# Side-chain substitutions in a minibinder against a TetR family regulator

An arginine stands out at the edge of the binding site on this target, a TetR family transcriptional regulator from Actinomycetes, offering a positive charge beside a largely nonpolar helical surface. A 69-residue minibinder covers the site with its second and third helices. Structures and outcomes throughout are computed, so every statement about binding is a prediction rather than a measurement.

Target: MESGVDAPVREIAARAGVGMGTVYRHFPTRADLVVAVFRHQVEECAEAGPRLLADTDSPLSALRRWIDLFVDFLVTKHGLAHSVQPESSGFSALHTFFLDRLLPVAGELLDAAVEAGEVRTGIQPYELMRGIGNLCIASDEDPRYDPRRLIGLLLEGIRQPQAS

Starting binder: PTVEELKEAMRNAKNPEELMDALERLLYFRLEKAEEEHGDDEGLEEKIEEIIKETFDLLLEVFRRIRRQ

Predicted starting complex, target first:
């Protein structure tokens, strides 16, 4: 029984008229490709945090823009995961990876916004990210539901009332 | 097919399945071409990484534009 090889990848290579060696070596299955795309996006999101913070007079503005990137990642993950079987072991490792990589960035942005007087104290990075993630669940399946509007309300709710 | 023709196919994808199919075609073409041009060159691995990064960036750009509109 053939295992670890994605038949669609082989078929695509044959249609393109090229060999299978290089793609297969790096991406044995379509699930591996999808996970690689997600890891790439997580790294871009993580690297954007410090750059956004450095480019602004308002850490809250940087946090809001960073959260847009985080939401983009969540939407991409959900949208592309439908193209493969969901039980891939790479997907469970991805959850740990993005938390380890993104939590410190969210914490840095949140701390800066608190220090600037823009955001109330006591908001933990994990609870904020978890709440945003929950708001994004299945958002692409119902056109009546726009999670970005609710996320905007959430971000207004964490503001320090005296900073406006 | 040219690299630009394969990129255009990716931009024209209408759903995630088509987008992933186009990604695979473009990625496969560019990686195999780089292997043919570099052979066992010490620079091949670095070129492969560059191609992967560039191709994933295009996929995400296309996906974000479609999903945000």
């Amino acid at each position: 029984m053939e295992s670890g090889v994605d038949a669609p990848v082989r078929e695509i290579a044959a249609r393109a008229g090229v060999g299978m060696g290089t793609v297969y070596r790096h991406f044995p299955t379509r699930a591996d490709l999808v996970v690689a795309v997600f890891r790439h996006q997580v790294e871009e999101c993580a690297e954007a945090g410090p750059r956004l913070l450095a480019d602004t007079d308002s850490p809250l503005s940087a946090l809001r823009r960073w959260i847009d990137l985080f939401v983009d990642f969540l939407v991409t993950k959900h949208g592309l995961a439908h193209s493969v079987q969901p039980e891939s072991s790479g997907f469970s490792a991805l959850h740990t990876f993005f938390l380890d990589r993104l939590l410190p960035v969210a914490g840095e942005l949140l701390d800066a916004a608190v220090e600037a007087g823009e955001v109330r104290t006591g908001i933990q990075p994990y609870e904020l990210m978890r709440g945003i993630g929950n708001l994004c669940i299945a958002s692409d399946e119902d056109p009546r539901y726009d999670p970005r509007r609710l996320i905007g309300l959430l971000l207004e709710g964490i503001r320090q009332p005296q900073a406006s | 097919p040219t690299v630009e023709e394969l990129k255009e196919a990716m931009r024209n994808a209408k759903n995630p399945e088509e987008l992933m199919d186009a990604l695979e075609r473009l990625l496969y073409f560019r990686l195999e071409k780089a292997e043919e041009e570099h052979g066992d060159d010490e620079g091949l691995e670095e070129k492969i990484e560059e191609i992967i990064k560039e191709t994933f960036d295009l996929l995400l750009e296309v996906f974000r534009r479609i999903r945000r509109q």

That arginine, target Arg30, forms salt bridges with Glu17, Asp21 and Glu24 on binder helix 2. Helix 3 runs past target Phe27, Val37 and His40 toward Thr76 and Asp140. Every substitution is in the binder, and each mutant is built on and compared with the running best, initially the starting design.

## 1. Asp57Leu

Asp57Leu brings a large predicted loss. On helix 3, the aspartate hydrogen-bonds to target His40, despite the like charge of target Glu44 nearby. Leucine removes that repulsion but cannot make the bond, which may matter more. The mutant has no reliable modelled placement, so its contacts are unknown.

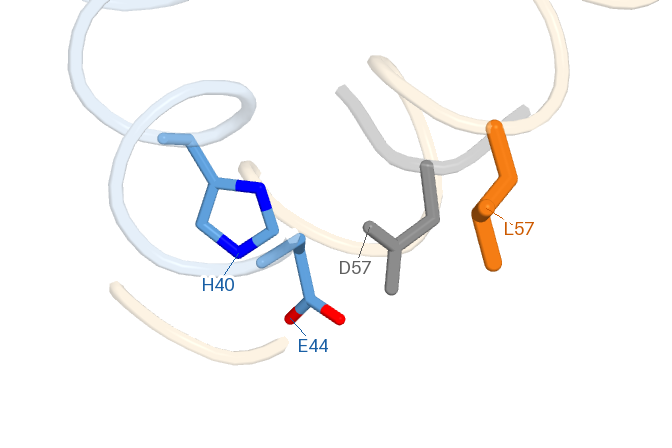
Asp57Leu near target His40 and Glu44, with the old side chain gray, the new one orange and target residues blue. Only one of the repeated predictions is pictured each time, with dashes for its possible hydrogen bonds; only those that persist from model to model count as bonds in the text.

## 2. Phe56Tyr, Phe63Ile, Arg67Ser

With Phe56Tyr, Phe63Ile and Arg67Ser, all on helix 3, computed binding goes down sharply. Phe56 lies against target Phe27, Leu33, Ala36, Val37 and His40. In a shifted pose, the tyrosine instead meets Val37, Phe38 and Gln41 and hydrogen-bonds to Thr76. Ile63 trades target Leu80 for Gly79, and Ser67 gives up the salt bridge to target Asp140. The added hydroxyl may suit the original nonpolar patch poorly, but no substitution is tested alone.

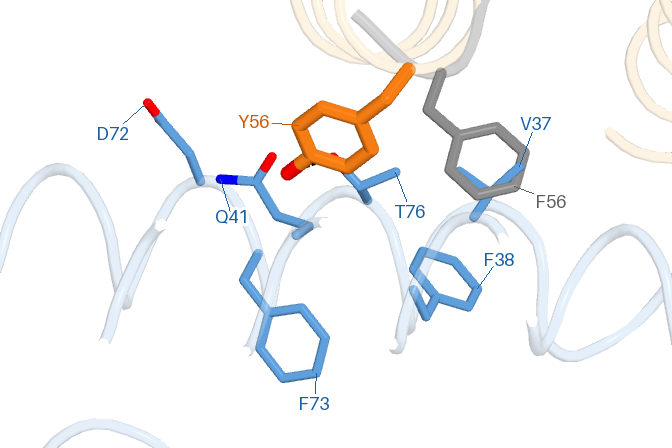
Phe56Tyr with target Val37, Phe38, Gln41 and Thr76, the old binder overlaid on the new pose.

## 3. Leu59Phe

Leu59Phe leaves predicted binding essentially unchanged. This helix 3 leucine only grazes target Val37 and Leu80, whereas the larger ring rests against both. The extra nonpolar contact brings no evident benefit, and the running best keeps leucine.

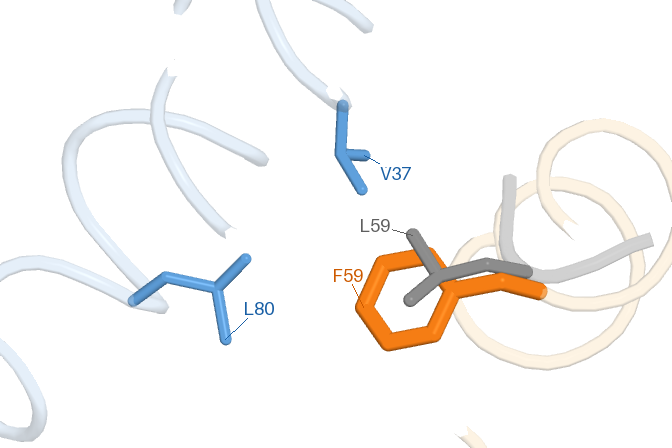
Leu59Phe beside target Val37 and Leu80.

## 4. Leu27Ala, Glu35Leu, Ile48Leu

Leu27Ala, Glu35Leu and Ile48Leu together give a large predicted loss. On helix 2, Leu27 touches target Phe27 and Glu35 hydrogen-bonds to target Thr22, while Ile48 on helix 3 lies against target His26. The substitutions remove nonpolar bulk, take away a polar group and move a branch point, respectively. The mutant cannot be placed with confidence, and their separate effects remain unresolved.

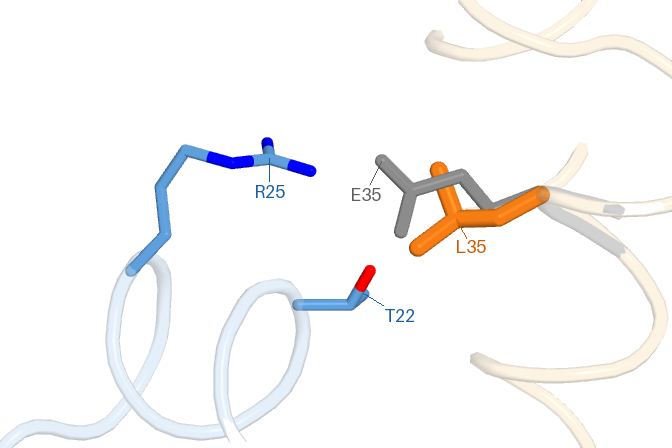
Glu35Leu near target Thr22 and Arg25, the mutant overlaid on the earlier design's pose.

## 5. Leu60Ala

Computed binding falls steeply with Leu60Ala. The helix 3 leucine packs against target Val37 and Gln41, but alanine only brushes target Thr76. Binder Phe56 also loses target Phe27 and Leu33, and binder Asp57 loses its hydrogen bond. The leucine's bulk therefore seems to help seat its neighbours as well as cover the surface beneath it.

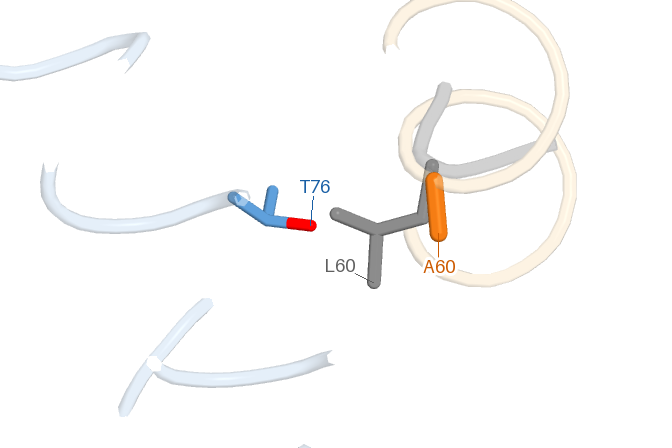
Leu60Ala near target Thr76, the old binder overlaid on the new pose.

## 6. Asp57Tyr

Asp57Tyr produces a large predicted loss. Tyrosine leans on target Glu44 and hydrogen-bonds to it, replacing the aspartate's bond to target His40. The binder shifts, its Glu17 parts from target Arg30, and its Phe56 leaves target Phe27 and Leu33. Like leucine, tyrosine may be too bulky here or simply unable to preserve the His40 bond.

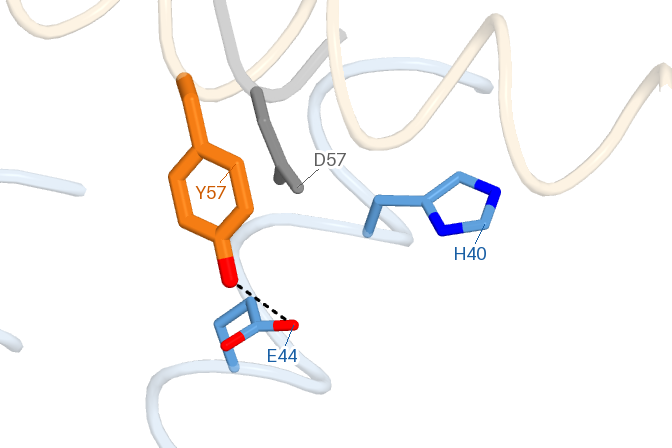
Asp57Tyr beside target His40 and Glu44.

## 7. Leu31Phe, Leu60Phe, Arg64Tyr

Combining Leu31Phe, Leu60Phe and Arg64Tyr lowers computed binding. On helix 2, position 31 moves from target Thr22 to Val23 and Phe27. On helix 3, Phe60 leaves target Val37 and Gln41 for Asp72, which Tyr64 also packs against where the arginine scarcely reached. Binder Phe63 loses target Leu80. Rings may be a poor match for that acidic residue, although the combination does not isolate a cause.

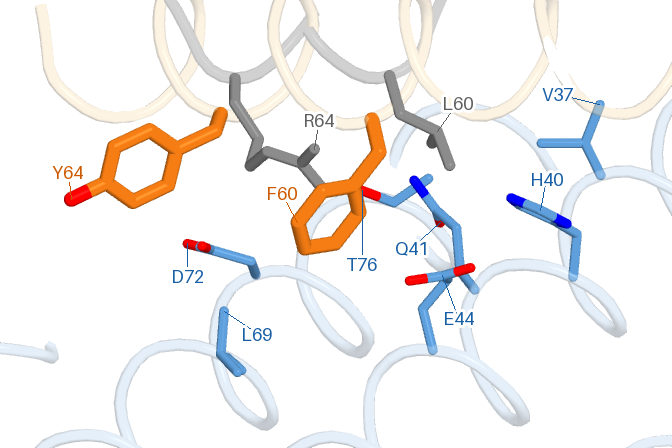
Leu60Phe and Arg64Tyr with target Val37, Gln41 and Asp72.

## 8. Leu27Met, Leu60Arg, Phe63Arg

A predicted loss follows Leu27Met, Leu60Arg and Phe63Arg. The pose shifts, and Met27 meets target Leu33 and Val37 instead of Phe27. Arg60 leaves target Val37 and Gln41 and hardly reaches Glu44. Arg63 keeps target Thr76 but not Val75 or Leu80. Charged side chains plausibly cover this nonpolar stretch badly, though the methionine may contribute too.

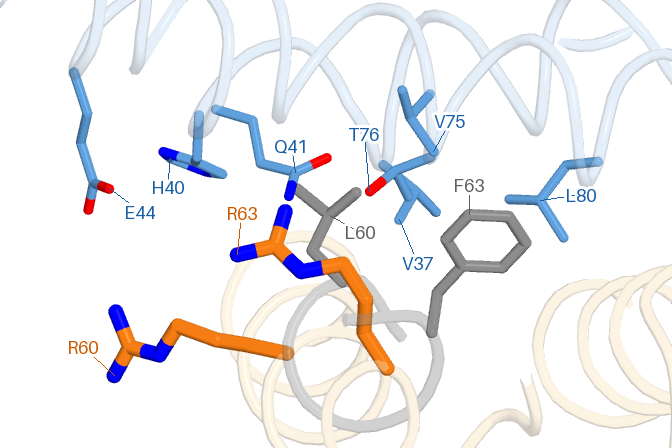
Leu60Arg and Phe63Arg with target Val37, Glu44, Val75, Thr76 and Leu80.

## 9. Glu17Gln, Ile52Met, Phe56Met

Computed binding goes down markedly with Glu17Gln, Ile52Met and Phe56Met. Neutral Gln17 cannot keep the salt bridge to target Arg30. As the binder shifts, position 52 on helix 3 moves from target Phe27 to Ala36, Val37 and His40, part of Phe56's former seat, while Met56 touches Val37 and Gln41. Flexible methionines may replace rigid packing poorly, but the lost charge is an equally possible cause.

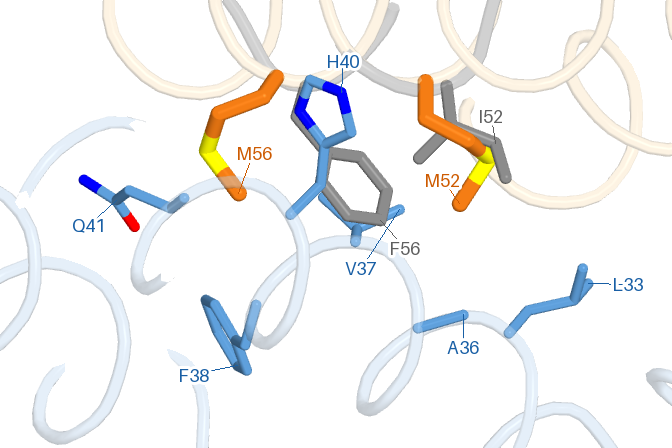
Ile52Met and Phe56Met with target Ala36, Val37, His40 and Gln41, the old binder overlaid on the new pose.

## 10. Glu32Tyr, Leu60Gln, Arg67Gln

The mutant carrying Glu32Tyr, Leu60Gln and Arg67Gln shows a predicted loss. On helix 2, Tyr32 lies on the target's Val18–Gly19 loop without the glutamate's hydrogen bonds to Thr22. Gln60 gives up target Val37 and only skims Gln41 and Glu44. Gln67 rests on target Val75 instead of pairing with Asp140. The thinner packing at position 60 recalls the alanine mutant, but the lost polar contacts could also matter.

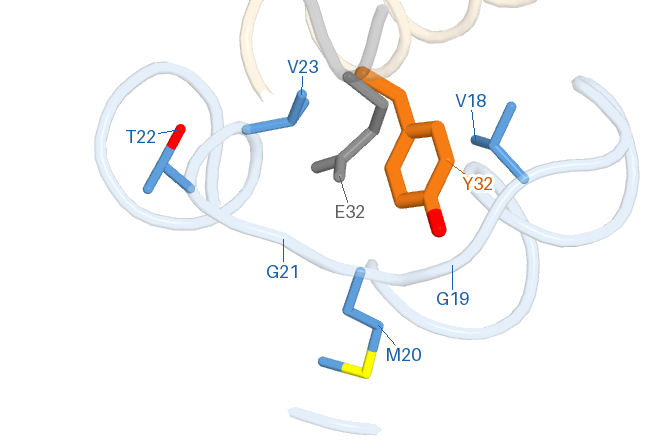
Glu32Tyr with target Val18, Gly19 and Thr22.

## 11. Met20Leu

Met20Leu yields a predicted gain. The helix 2 methionine touches target Arg30, Leu33, Val34 and Leu80, while leucine packs on just Arg30 and Val34. Farther away, binder Arg64 gains a salt bridge to target Asp72. A less flexible nonpolar side chain may seat the helix better, though the local contacts do not explain the gain. This mutant becomes the running best.

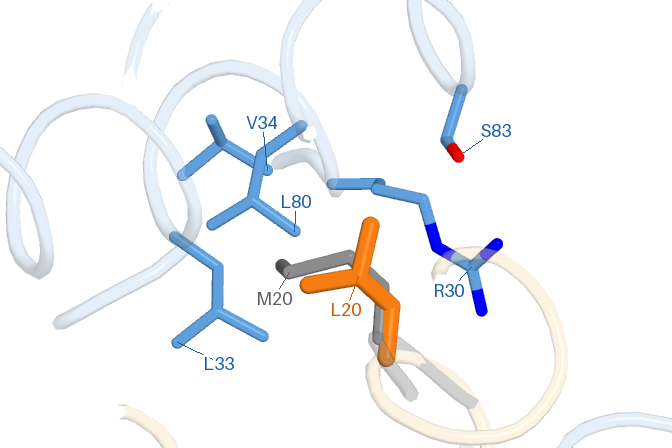
Met20Leu among target Arg30, Leu33, Val34 and Leu80.

## 12. Pro16Met

Pro16Met results in a large predicted loss. Near the start of helix 2, proline lightly touches target Gly79, Leu80 and Ser83. Methionine packs on Leu80, but binder Phe63 loses that same residue and binder Leu60 loses target Val37. The longer side chain may crowd out helix 3, and proline's rigidity may also be missed.

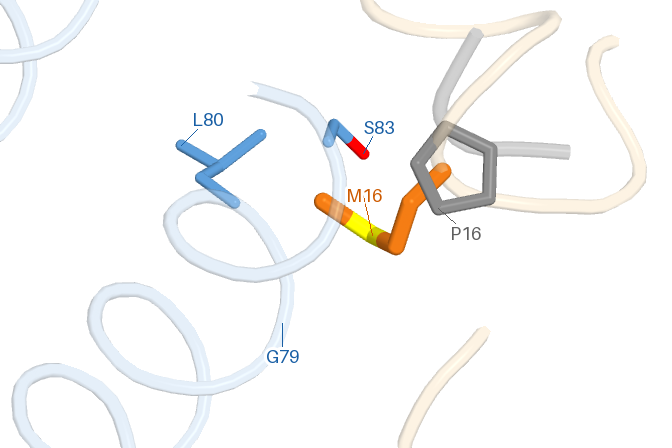
Pro16Met beside target Gly79, Leu80 and Ser83.

## 13. Leu31Phe, Lys53His, Phe63Tyr

Predicted binding holds about level with Leu31Phe, Lys53His and Phe63Tyr. Phe31 retains target Thr22 and Val23 and adds Phe27. His53, on helix 3, lies against target His40 as lysine does, and Tyr63 keeps target Thr76, Gly79 and Leu80. Preserving the existing packing probably explains the tolerance. None of these substitutions is carried forward.

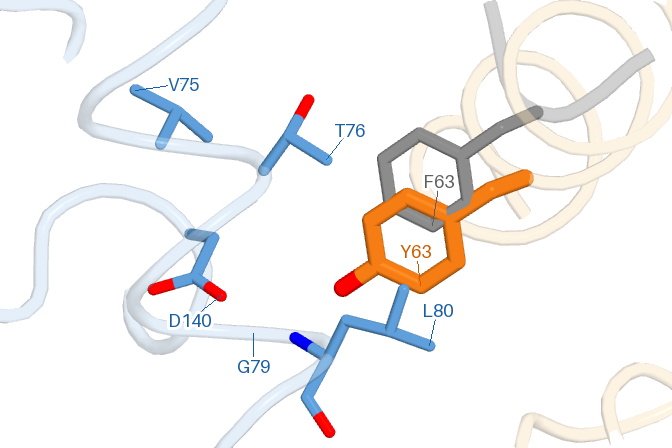
Phe63Tyr with target Thr76, Gly79 and Leu80.

## 14. Asp57Ser

Asp57Ser makes little difference to computed binding. Serine keeps the hydrogen bond to target His40 and replaces the repulsion from target Glu44 with another hydrogen bond. Set beside leucine and tyrosine, this suggests that the position needs a small partner for His40 rather than a negative charge. The running best retains aspartate.

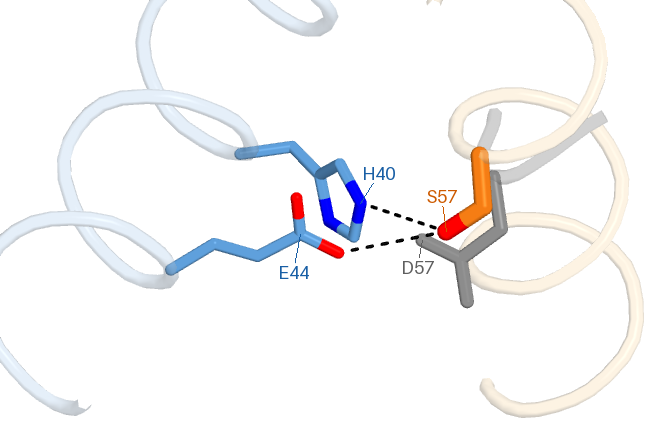
Asp57Ser beside target His40 and Glu44.

## 15. Tyr28Ala, Glu32Gln, Arg67Lys

With Tyr28Ala, Glu32Gln and Arg67Lys, computed binding goes up. On helix 2, Tyr28 packs against target Ala13 and Val23, whereas alanine sits on Gly19 and Met20. Glu32 makes only glancing contact in the running best, as does Gln32. Arg67 has come to barely reach target Val75, and lysine restores the salt bridge to Asp140. Binder Glu35 also pairs with target Arg25, while binder Arg64 releases target Asp72. A closer fit and the new charge pairs may both help, but the credit cannot be divided. All three substitutions enter the running best.

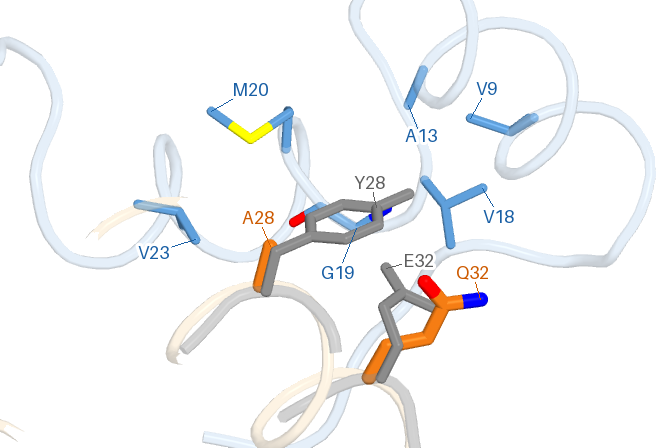
Tyr28Ala and Glu32Gln with target Ala13, Val18, Gly19, Met20 and Val23.

## 16. Asp57Ser, Leu60Val, Phe63Asp

Asp57Ser, Leu60Val and Phe63Asp lead to a predicted loss. Ser57 again bonds to target His40 and Glu44. The shorter Val60 keeps target Gln41 but loses Val37 and Thr76. Asp63 hydrogen-bonds to target Thr76 while abandoning Val75, Gly79 and Leu80, and binder Lys67 loses target Asp140. Since serine alone is neutral on the earlier background, reduced nonpolar coverage at positions 60 and 63 is the likelier cause.

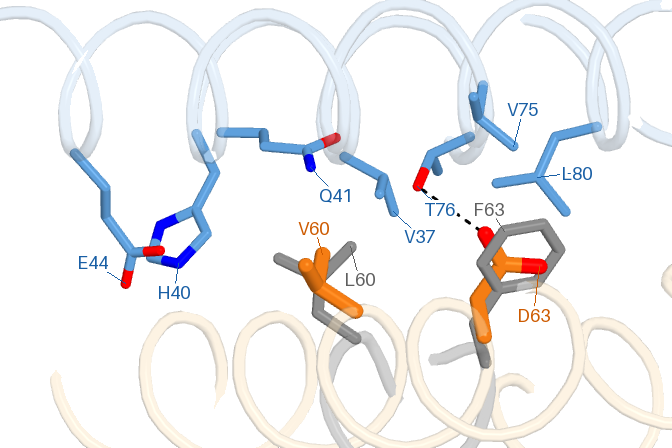
Leu60Val and Phe63Asp with target Val37, Gln41, Val75, Thr76 and Leu80.

## The resulting design and the target's preferences

The overall best is mutant 15, which carries Met20Leu, Tyr28Ala, Glu32Gln and Arg67Lys. It shows a large predicted gain over the start, and its interface is modelled with confidence.

Final binder: PTVEELKEAMRNAKNPEELLDALERLLAFRLQKAEEEHGDDEGLEEKIEEIIKETFDLLLEVFRRIKRQ

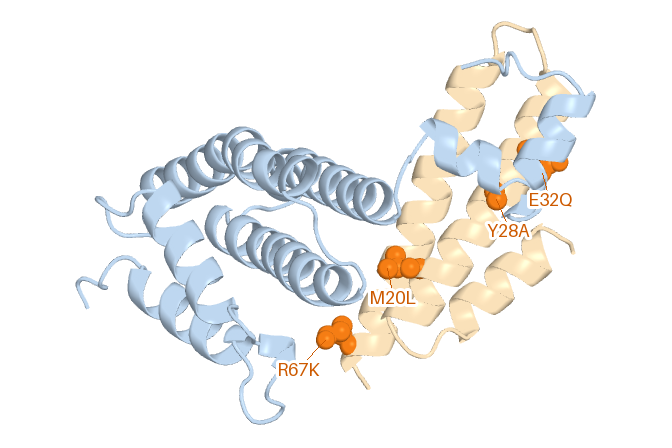
The final complex, with the target pale blue, the binder pale orange and side chains that differ from the start as orange spheres.

The predictions favor a nonpolar face on binder helix 3. Phe56 spans target Phe27, Leu33, Ala36, Val37 and His40, Leu60 covers target Val37 and Gln41, and an aromatic ring at 63 lies over target Thr76 and Leu80. Leu60 has direct support from a single substitution, while the evidence at 56 and 63 comes from combinations. Position 57 suits a small polar residue, aspartate or serine, that bonds to target His40.

On helix 2, the predictions favor proline at 16, leucine at 20 and retaining the acidic Glu17, Asp21 and Glu24 around target Arg30. Ala28, Gln32 and Lys67 are favored as a set, with binder Glu35 meeting target Arg25 and binder Lys67 meeting target Asp140 at the margins.

The changes to avoid, by these predictions, are bulky residues at 57, methionine at 16 and a shrunken side chain at 60. Replacing Phe56, putting polar or aromatic residues at 60, or placing a charge at 63 also looks unpromising. Added contact is not enough when it displaces the central packing.